Scientist: Our target is a DUF3757 domain-containing protein from Yersinia, possibly just one domain of it: MRKINLATVLPIILYSHLLSASVSHCPEPNEIDGVHGLGLYSTVNSEWLGVSQGAENHGKVSHFLGATYFPYHSNAETIGILSSCSYALESGTIDMHMKDYESMQNGGFFVSLMGHKPWVRTPSTLTGDKFVCQSDDVKYCTFDRLDYYQICQYQTEDNS

The starting design is a 68-residue minibinder: DIIEEIIKELKRFLEYYKKHGGKNLSEEIVEDIIMAFLIPVFAKYPGMTKDEFDYLLNEGKKIFKELQ

Modelled complex:
């Protein structure tokens, strides 16, 4: 009696792909601790890692400073590497890096900035441009985590 | 050769770290230290392959053992 129109099902399937994207941000400052009095800093689950300058303990994490992203292709925001989440310490700064098993197949943590407006394109001496988000609130500097299939697709498409 | 330059910088990093960082480090902590160095390098050289990354990780482990 009721028939589901195929056209109404297709848009739902397409949007579910977008809705499955994992919106993420850098770790909160209070999730980051020094390890064994070393200059190594990590989150409780070791998902994020960083080494302070001089490999010395520079105290507790004070606040978030911002994040840096390097595009993988000239199509800047589609796919790139979240290089660092930067924090002030009691003395100096630390850059934290995500240890993501799915991204490790390509030697990095791939994310997308598409649809995330706070990122500012900034010149870089190594790879052309980079994108920077400056805020004391990690939830302002958002990005999408990519699954394995999205990474493979976006890396391959830029070969054109 | 960019791989040779990265190994050179990695060796400097590990020598500096060992002098100024800590003692009696577990293999897991050593790997995390090397990873913390390599991930931002890979971000700046996106053409680096997984095999090259794994090679550099293993070279870092060898270097750290030799700094006993």
């Amino acid at each position: 009696m009721r028939k589901i129109n195929l056209a109404t099902v297709l848009p739902i399937i397409l949007y579910s792909h977008l809705l499955s994207a994992s919106v993420s941000h850098c770790p909160e400052p209070n999730e980051i601790d020094g390890v064994h009095g070393l200059g190594l800093y990590s989150t409780v689950n070791s998902e994020w890692l960083g080494v302070s300058q001089g490999a010395e303990n520079h105290g507790k994490v004070s606040h978030f400073l911002g994040a840096t992203y390097f595009p993988y292709h000239s199509n800047a925001e589609t796919i790139g590497i979240l290089s660092s989440c930067s924090y002030a310490l009691e003395s100096g700064t630390i850059d934290m890096h995500m240890k993501d098993y799915e991204s490790m197949q390509n030697g990095g943590f791939f994310v997308s900035l598409m649809g995330h407006k706070p990122w500012v394109r900034t010149p870089s001496t190594l790879t052309g441009d980079k994108f920077v988000c400056q805020s004391d609130d990690v939830k302002y500097c958002t990005f999408d985590r990519l699954d394995y299939y999205q990474i493979c697709q976006y890396q391959t498409e830029d070969n054109s | 050769d960019i791989i040779e330059e990265i190994i050179k910088e990695l060796k400097r990093f590990l020598e500096y770290y060992k002098k100024h960082g800590g003692k009696n480090l577990s293999e897991e902590i050593v790997e995390d230290i090397i990873m913390a160095f390599l991930i931002p390098v890979f971000a700046k050289y996106p053409g680096m392959t997984k095999d090259e990354f794994d090679y550099l990780l293993n070279e870092g482990k060898k270097i750290f053992k030799e700094l006993q």

How does it sit?

Colleague: Its second helix supplies much of the interface. Binder Ala36 lies against target Gly50 and Val51, Ile39 and Pro40 against target His97, and Asp32 forms a salt bridge with target Lys99. The first helix reaches target Val51 and Gly54, and the third meets target Met104 and Gln105. All the structures here are computed, and every binding outcome is inferred from them, not measured.

Scientist: What does Gly21→Phe do in the binder's first helix?

Colleague: The modelled interaction stays about the same. Glycine only grazes target Leu38, while the ring rests on Leu38, Gly39 and Ser52. The extra contact brings no clear benefit, so Gly21 stays.

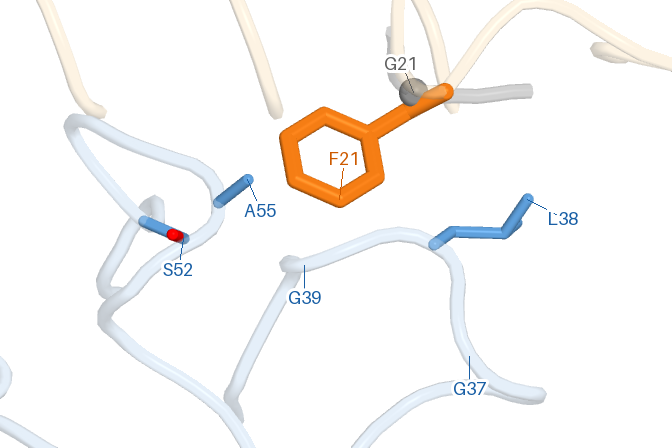
Gly21→Phe near target Leu38, Gly39 and Ser52, with the old side chain gray, the new one orange and target residues blue. Throughout, dashed lines are the polar contacts of just the one model drawn; the text follows the consensus of the predictions, so the two can differ.

Scientist: And His20→Lys with Ala43→Met?

Colleague: The modelled interaction gets stronger, making this the best design so far. His20, in the first helix, hardly reaches target Gly54 and Glu56, whereas lysine packs against Leu38 and hydrogen-bonds to the Gly37 backbone. In the second helix, position 43 trades target Ile81 and Ser83 for His97. The binder shifts, bringing its Lys50 onto target Tyr101. Longer side chains may help span the gap, but neither substitution can be credited alone.

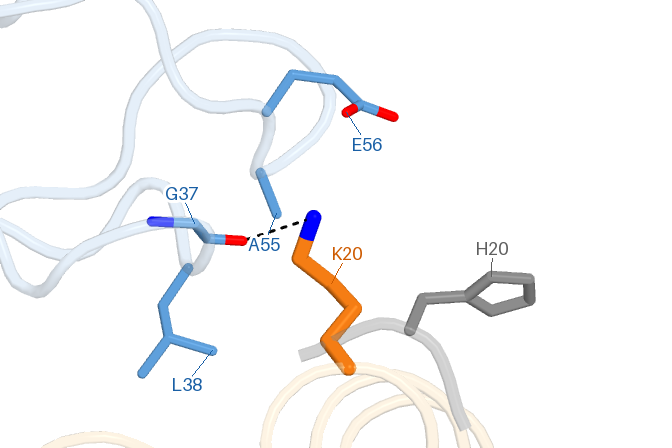
His20→Lys near target Gly37, Leu38 and Glu56, with the old binder laid onto the new pose.

Scientist: What about Ile33→Leu and Phe42→Lys, both in the second helix?

Colleague: Together they weaken the modelled interaction, and are not kept. Leucine sits more fully on target Leu40, but lysine meets Gly107 in place of the phenylalanine's partners, Tyr101 and Met104. The pose moves, and binder Lys50 also leaves target Tyr101. A charged side chain may be a poor replacement for a ring on that nonpolar patch.

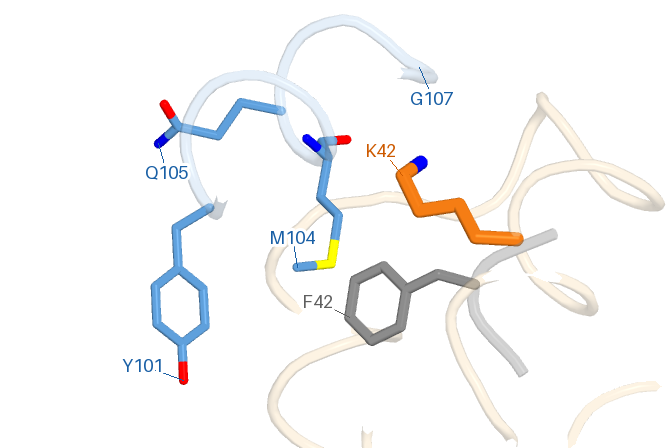
Phe42→Lys beside target Tyr101, Met104 and Gly107.

Scientist: How do Glu4→Met, Tyr16→Glu and Tyr17→Arg fare in the first helix?

Colleague: They give a stronger modelled interaction, and all carry forward in the best design so far. Position 4 makes no lasting contact either way, and position 16 gives up hydrogen bonds to target Ala55 and Glu56. Tyr17 hydrogen-bonds to the target's Leu38 backbone; arginine keeps that and adds the backbones of Ser52 and Gln53. As the pose shifts, binder Asp32 gains a hydrogen bond to target Ser46. Arginine's hydrogen-bond donors suit exposed loop carbonyls, a plausible explanation that this variant cannot isolate.

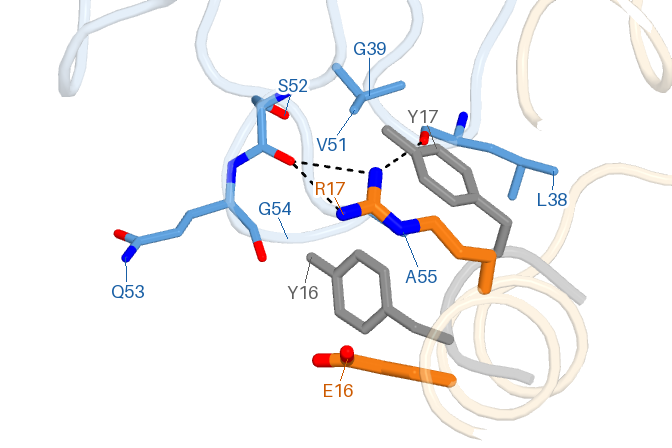
Tyr17→Arg and Tyr16→Glu near target Leu38, Ser52, Gln53 and Ala55, with the old binder laid onto the new pose.

Scientist: Does Asp51→Glu in the third helix matter?

Colleague: It leaves the modelled interaction essentially unchanged. The charge is the same, and neither side chain steadily touches the target. Asp51 remains.

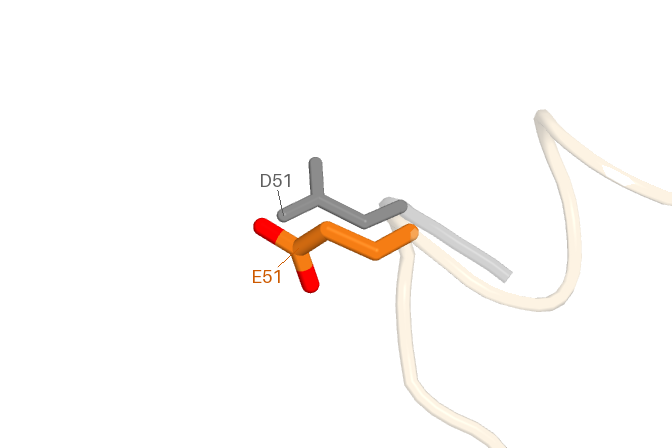
Asp51→Glu, with no target residue close enough to draw.

Scientist: Suppose we combine Gly22→Tyr, Ile33→Leu and Pro40→Gly.

Colleague: The modelled interaction gets weaker, so they are set aside. Tyrosine, in the binder's loop, gains contact with target Leu38, while position 33 loses it but keeps Leu40. Glycine gives up proline's packing against target His97. Replacing a rigid ring with a flexible residue could loosen the second helix, though the blame may be shared.

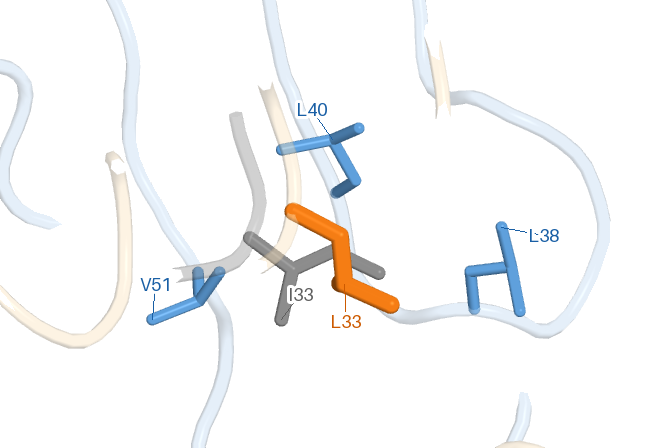
Ile33→Leu near target Leu38, Leu40 and Val51.

Scientist: What happens with Leu25→Met in that loop?

Colleague: A weaker modelled interaction results, and Leu25 stays. Both side chains rest on target Leu38. Elsewhere, binder Met43 picks up target Phe109, but Asp32 loses its hydrogen bond to target Ser46. Branched leucine may seat the loop more firmly than flexible methionine.

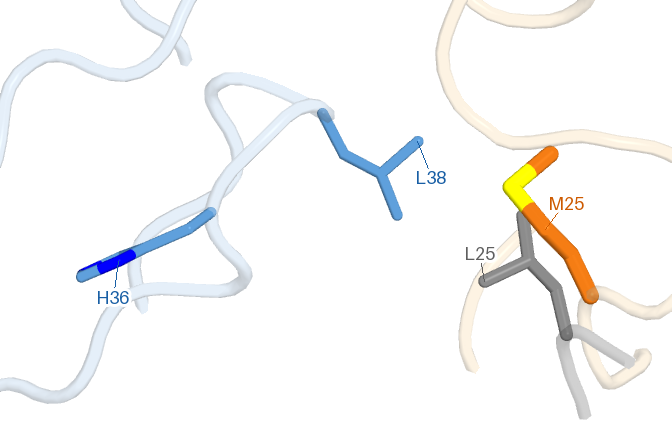
Leu25→Met beside target His36 and Leu38.

Scientist: And Ile29→Met in the second helix?

Colleague: The modelled interaction holds roughly level. Isoleucine skims target His36 and Leu40, while methionine reaches Val35. Binder Glu16 gains a hydrogen bond to the target's Ala55 backbone, and Asp32 slips off target Leu40. These changes may cancel, and Ile29 is retained.

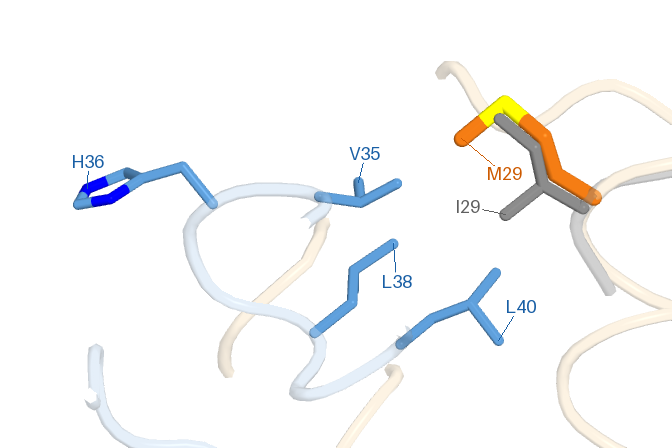
Ile29→Met among target Val35, His36, Leu38 and Leu40.

Scientist: What comes of Gly21→Phe, Asp32→Val and Pro40→His?

Colleague: The modelled interaction becomes much weaker, and the variant is dropped. No reliable pose emerges, so its contacts are unknown. Valine cannot reproduce Asp32's bonds to target Ser46 and Lys99, and histidine replaces the proline lying against target His97. Since Phe21 alone makes little difference, those substitutions are the likelier causes.

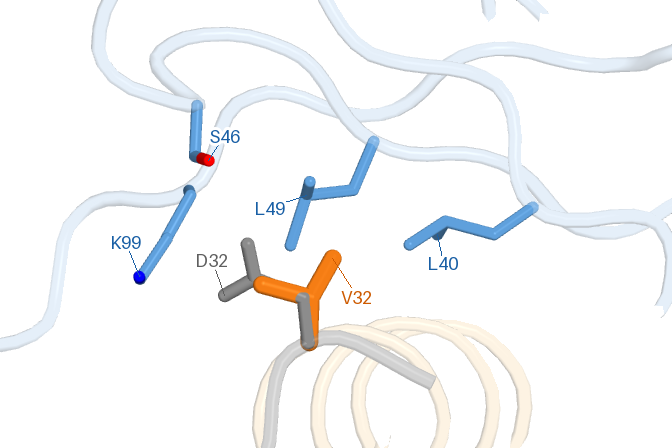
Asp32→Val near target Ser46, Leu49 and Lys99, with the variant laid onto the earlier design's pose.

Scientist: What does Pro40→Asn do by itself?

Colleague: It greatly weakens the modelled interaction, so proline stays. Asparagine loses the packing against target His97 and merely brushes Val51. Binder Asp32 also loses target Ser46, and Ile33 loses target Leu38. Proline's compact ring probably both fits His97 and shapes the helix for its neighbours.

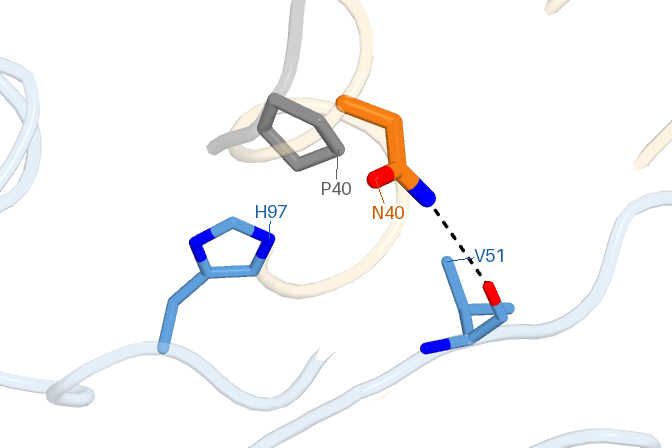
Pro40→Asn near target Val51 and His97, with the old binder laid onto the new pose.

Scientist: How about Phe37→Met and Ile39→Val, also in the second helix?

Colleague: That variant's modelled interaction is far weaker, and it is discarded. Position 37 still just grazes target Val51, and position 39 still meets His97 and Met104, so the local contacts explain little. Further away, binder Arg17 loses packing against target Leu38 and Gly54. Smaller side chains might leave gaps at the interface or within the binder.

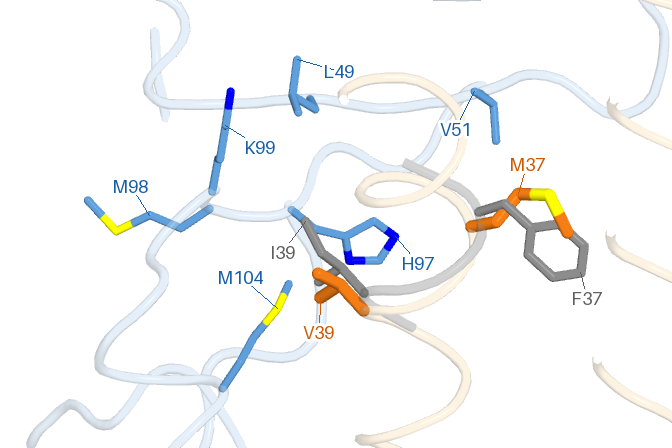
Ile39→Val and Phe37→Met near target Val51, His97 and Met104.

Scientist: And Leu25→Asp with Ile39→Val?

Colleague: The modelled interaction weakens sharply, and neither is kept. There is no trustworthy pose to inspect. Aspartate puts a charge where leucine lay on target Leu38, and valine shortens the side chain facing target His97 and Met104. Either could cost nonpolar packing.

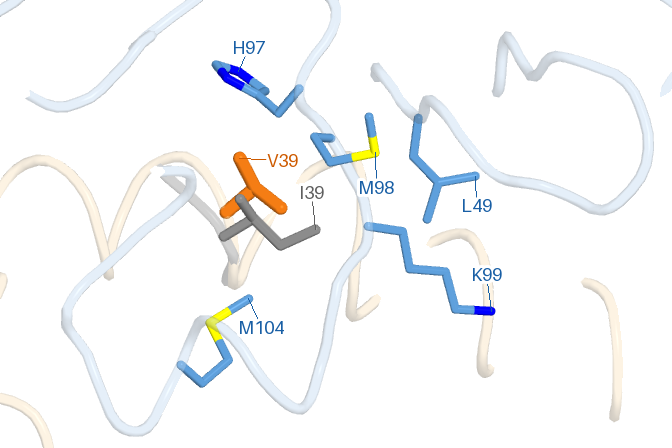
Ile39→Val near target His97, Lys99 and Met104, with the variant laid onto the earlier design's pose.

Scientist: What about Glu31→Gln and Phe37→Ala in the second helix?

Colleague: They make the modelled interaction much weaker and are left behind. Position 31 has no steady target contact in either form, and alanine loses only a glancing touch on target Val51. Yet binder Arg17 and Ile33 both lose packing on target Leu38, and Asp32 loses target Ser46. Phe37 may brace the binder's own fold, although the lost charge could also matter.

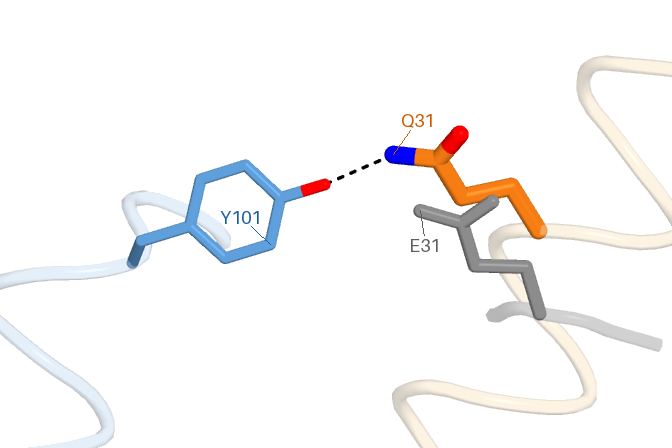
Glu31→Gln near target Tyr101.

Scientist: Where do Lys20→Leu, Asp32→Ser and Pro40→Thr lead?

Colleague: To a far weaker modelled interaction, so the best design so far stands. Leucine keeps contact with target Ala55 but loses the salt bridge lysine now makes with Glu56. Serine stays against target Leu40 and Leu49 without aspartate's bonds to Ser46 and Lys99. Threonine scarcely reaches target His97. Lost charge pairing and lost packing could both contribute.

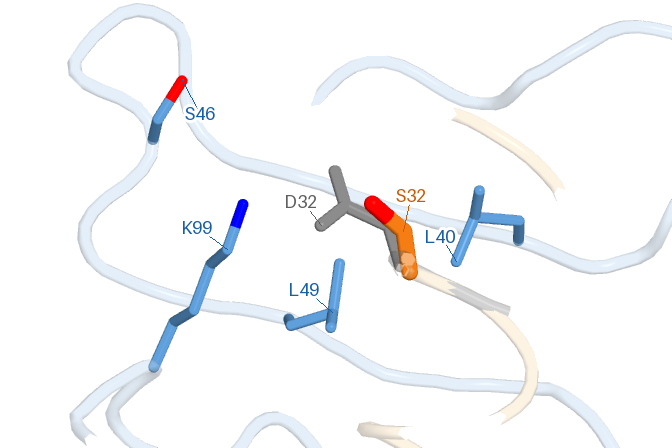
Asp32→Ser among target Leu40, Ser46, Leu49 and Lys99.

Scientist: What does Ile33→Leu do alone?

Colleague: The modelled interaction strengthens, and this becomes the best design so far. Leucine keeps target Leu40 and lets go of Leu38. Binder Glu16 settles against target Ala55, while Asp32 leaves target Leu40. These contacts don't clearly explain the gain, though leucine generally suits a helix better than isoleucine. The earlier variants containing it probably suffer from their other substitutions.

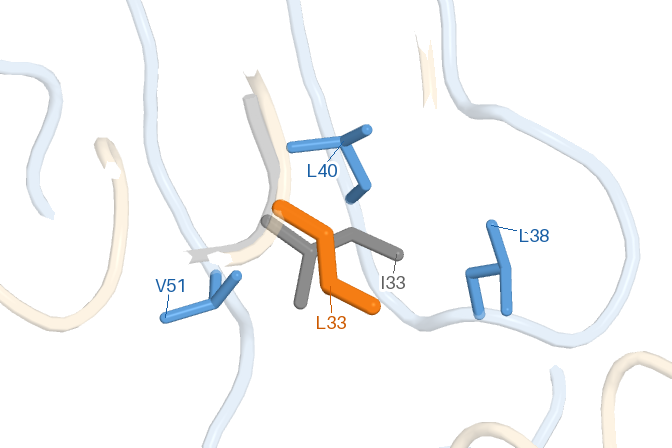
Ile33→Leu beside target Leu38, Leu40 and Val51.

Scientist: And Glu16→Ser, Asp32→Leu and Asp54→Glu?

Colleague: The modelled interaction gets weaker, and none is adopted. Serine retains only a light touch on target Ala55, and position 54, in the third helix, stays clear of the target. Leucine lies against target Ser46 and Leu49 but cannot hydrogen-bond to Ser46 or pair with Lys99. Binder Ala36 also loses target Leu49 and Val51. Nonpolar packing seems not to replace what aspartate supplies.

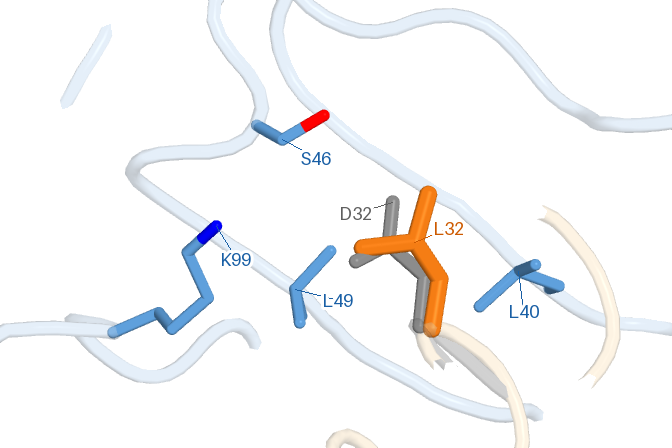
Asp32→Leu near target Ser46, Leu49 and Lys99.

Scientist: What is the effect of Lys8→Glu, Pro40→Gly and Phe42→Lys?

Colleague: The modelled interaction is much weaker, so they are not kept. Position 8, in the first helix, has no stable target contact before or after. Glycine hardly meets target His97, and lysine loses the phenylalanine's hold on target Met104 and Gly107. Stripping packing from nearby positions probably unsettles the second helix.

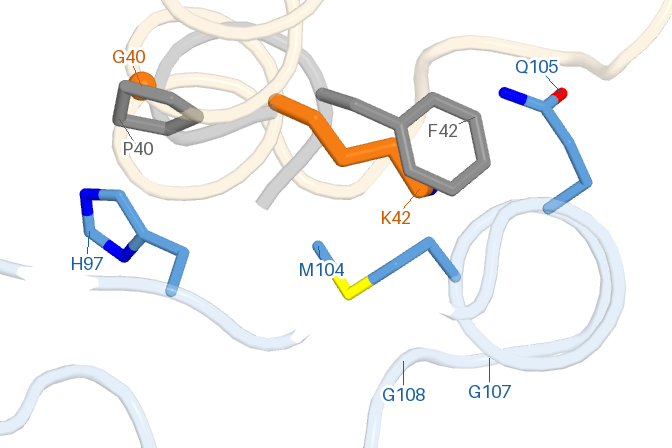
Phe42→Lys and Pro40→Gly near target His97, Met104 and Gly107.

Scientist: Which design is best overall?

Colleague: The one carrying Glu4→Met, Tyr16→Glu, Tyr17→Arg, His20→Lys, Ile33→Leu and Ala43→Met. Its modelled interaction is far stronger than the starting design's, and its interface is confidently predicted.

Its sequence is: DIIMEIIKELKRFLEERKKKGGKNLSEEIVEDLIMAFLIPVFMKYPGMTKDEFDYLLNEGKKIFKELQ

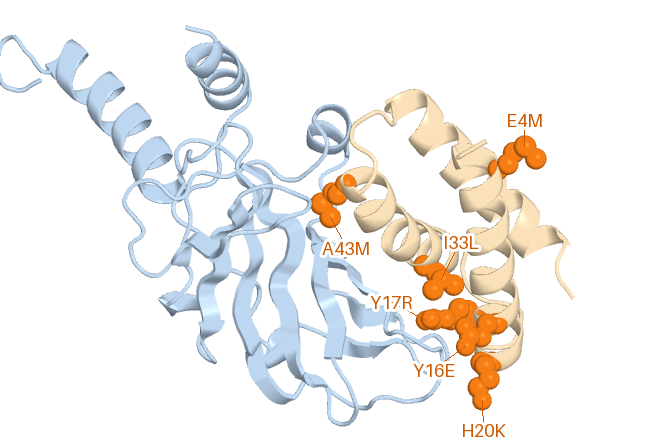
The final complex, with the target pale blue, the binder pale orange and side chains that differ from the start as orange spheres.

Scientist: So what does this target want from a binder?

Colleague: The predictions favor a largely nonpolar second helix with well-placed polar anchors. Binder Pro40 sits against target His97, Ile39 against His97 and Met104, Phe42 against Met104 and Gly107, and small Ala36 against target residues 49 to 51. Binder Leu25 and Leu33 cover target Leu38 and Leu40 respectively. Acidic Asp32 links target Ser46 and Lys99, while Arg17 donates hydrogen bonds to the target backbone at Leu38 and Ser52. Lys20 and Met43 belong to a favorable pair, and binder Lys50 and Phe53 meet the target helix spanning Tyr101 to Gln105.

The predictions argue most directly against replacing Pro40 or Leu25. From combined substitutions, they also caution against removing the charge at 32, putting lysine at 42, or shrinking Phe37 or Ile39. Extra contact alone, as with phenylalanine at 21, need not strengthen the modelled interaction.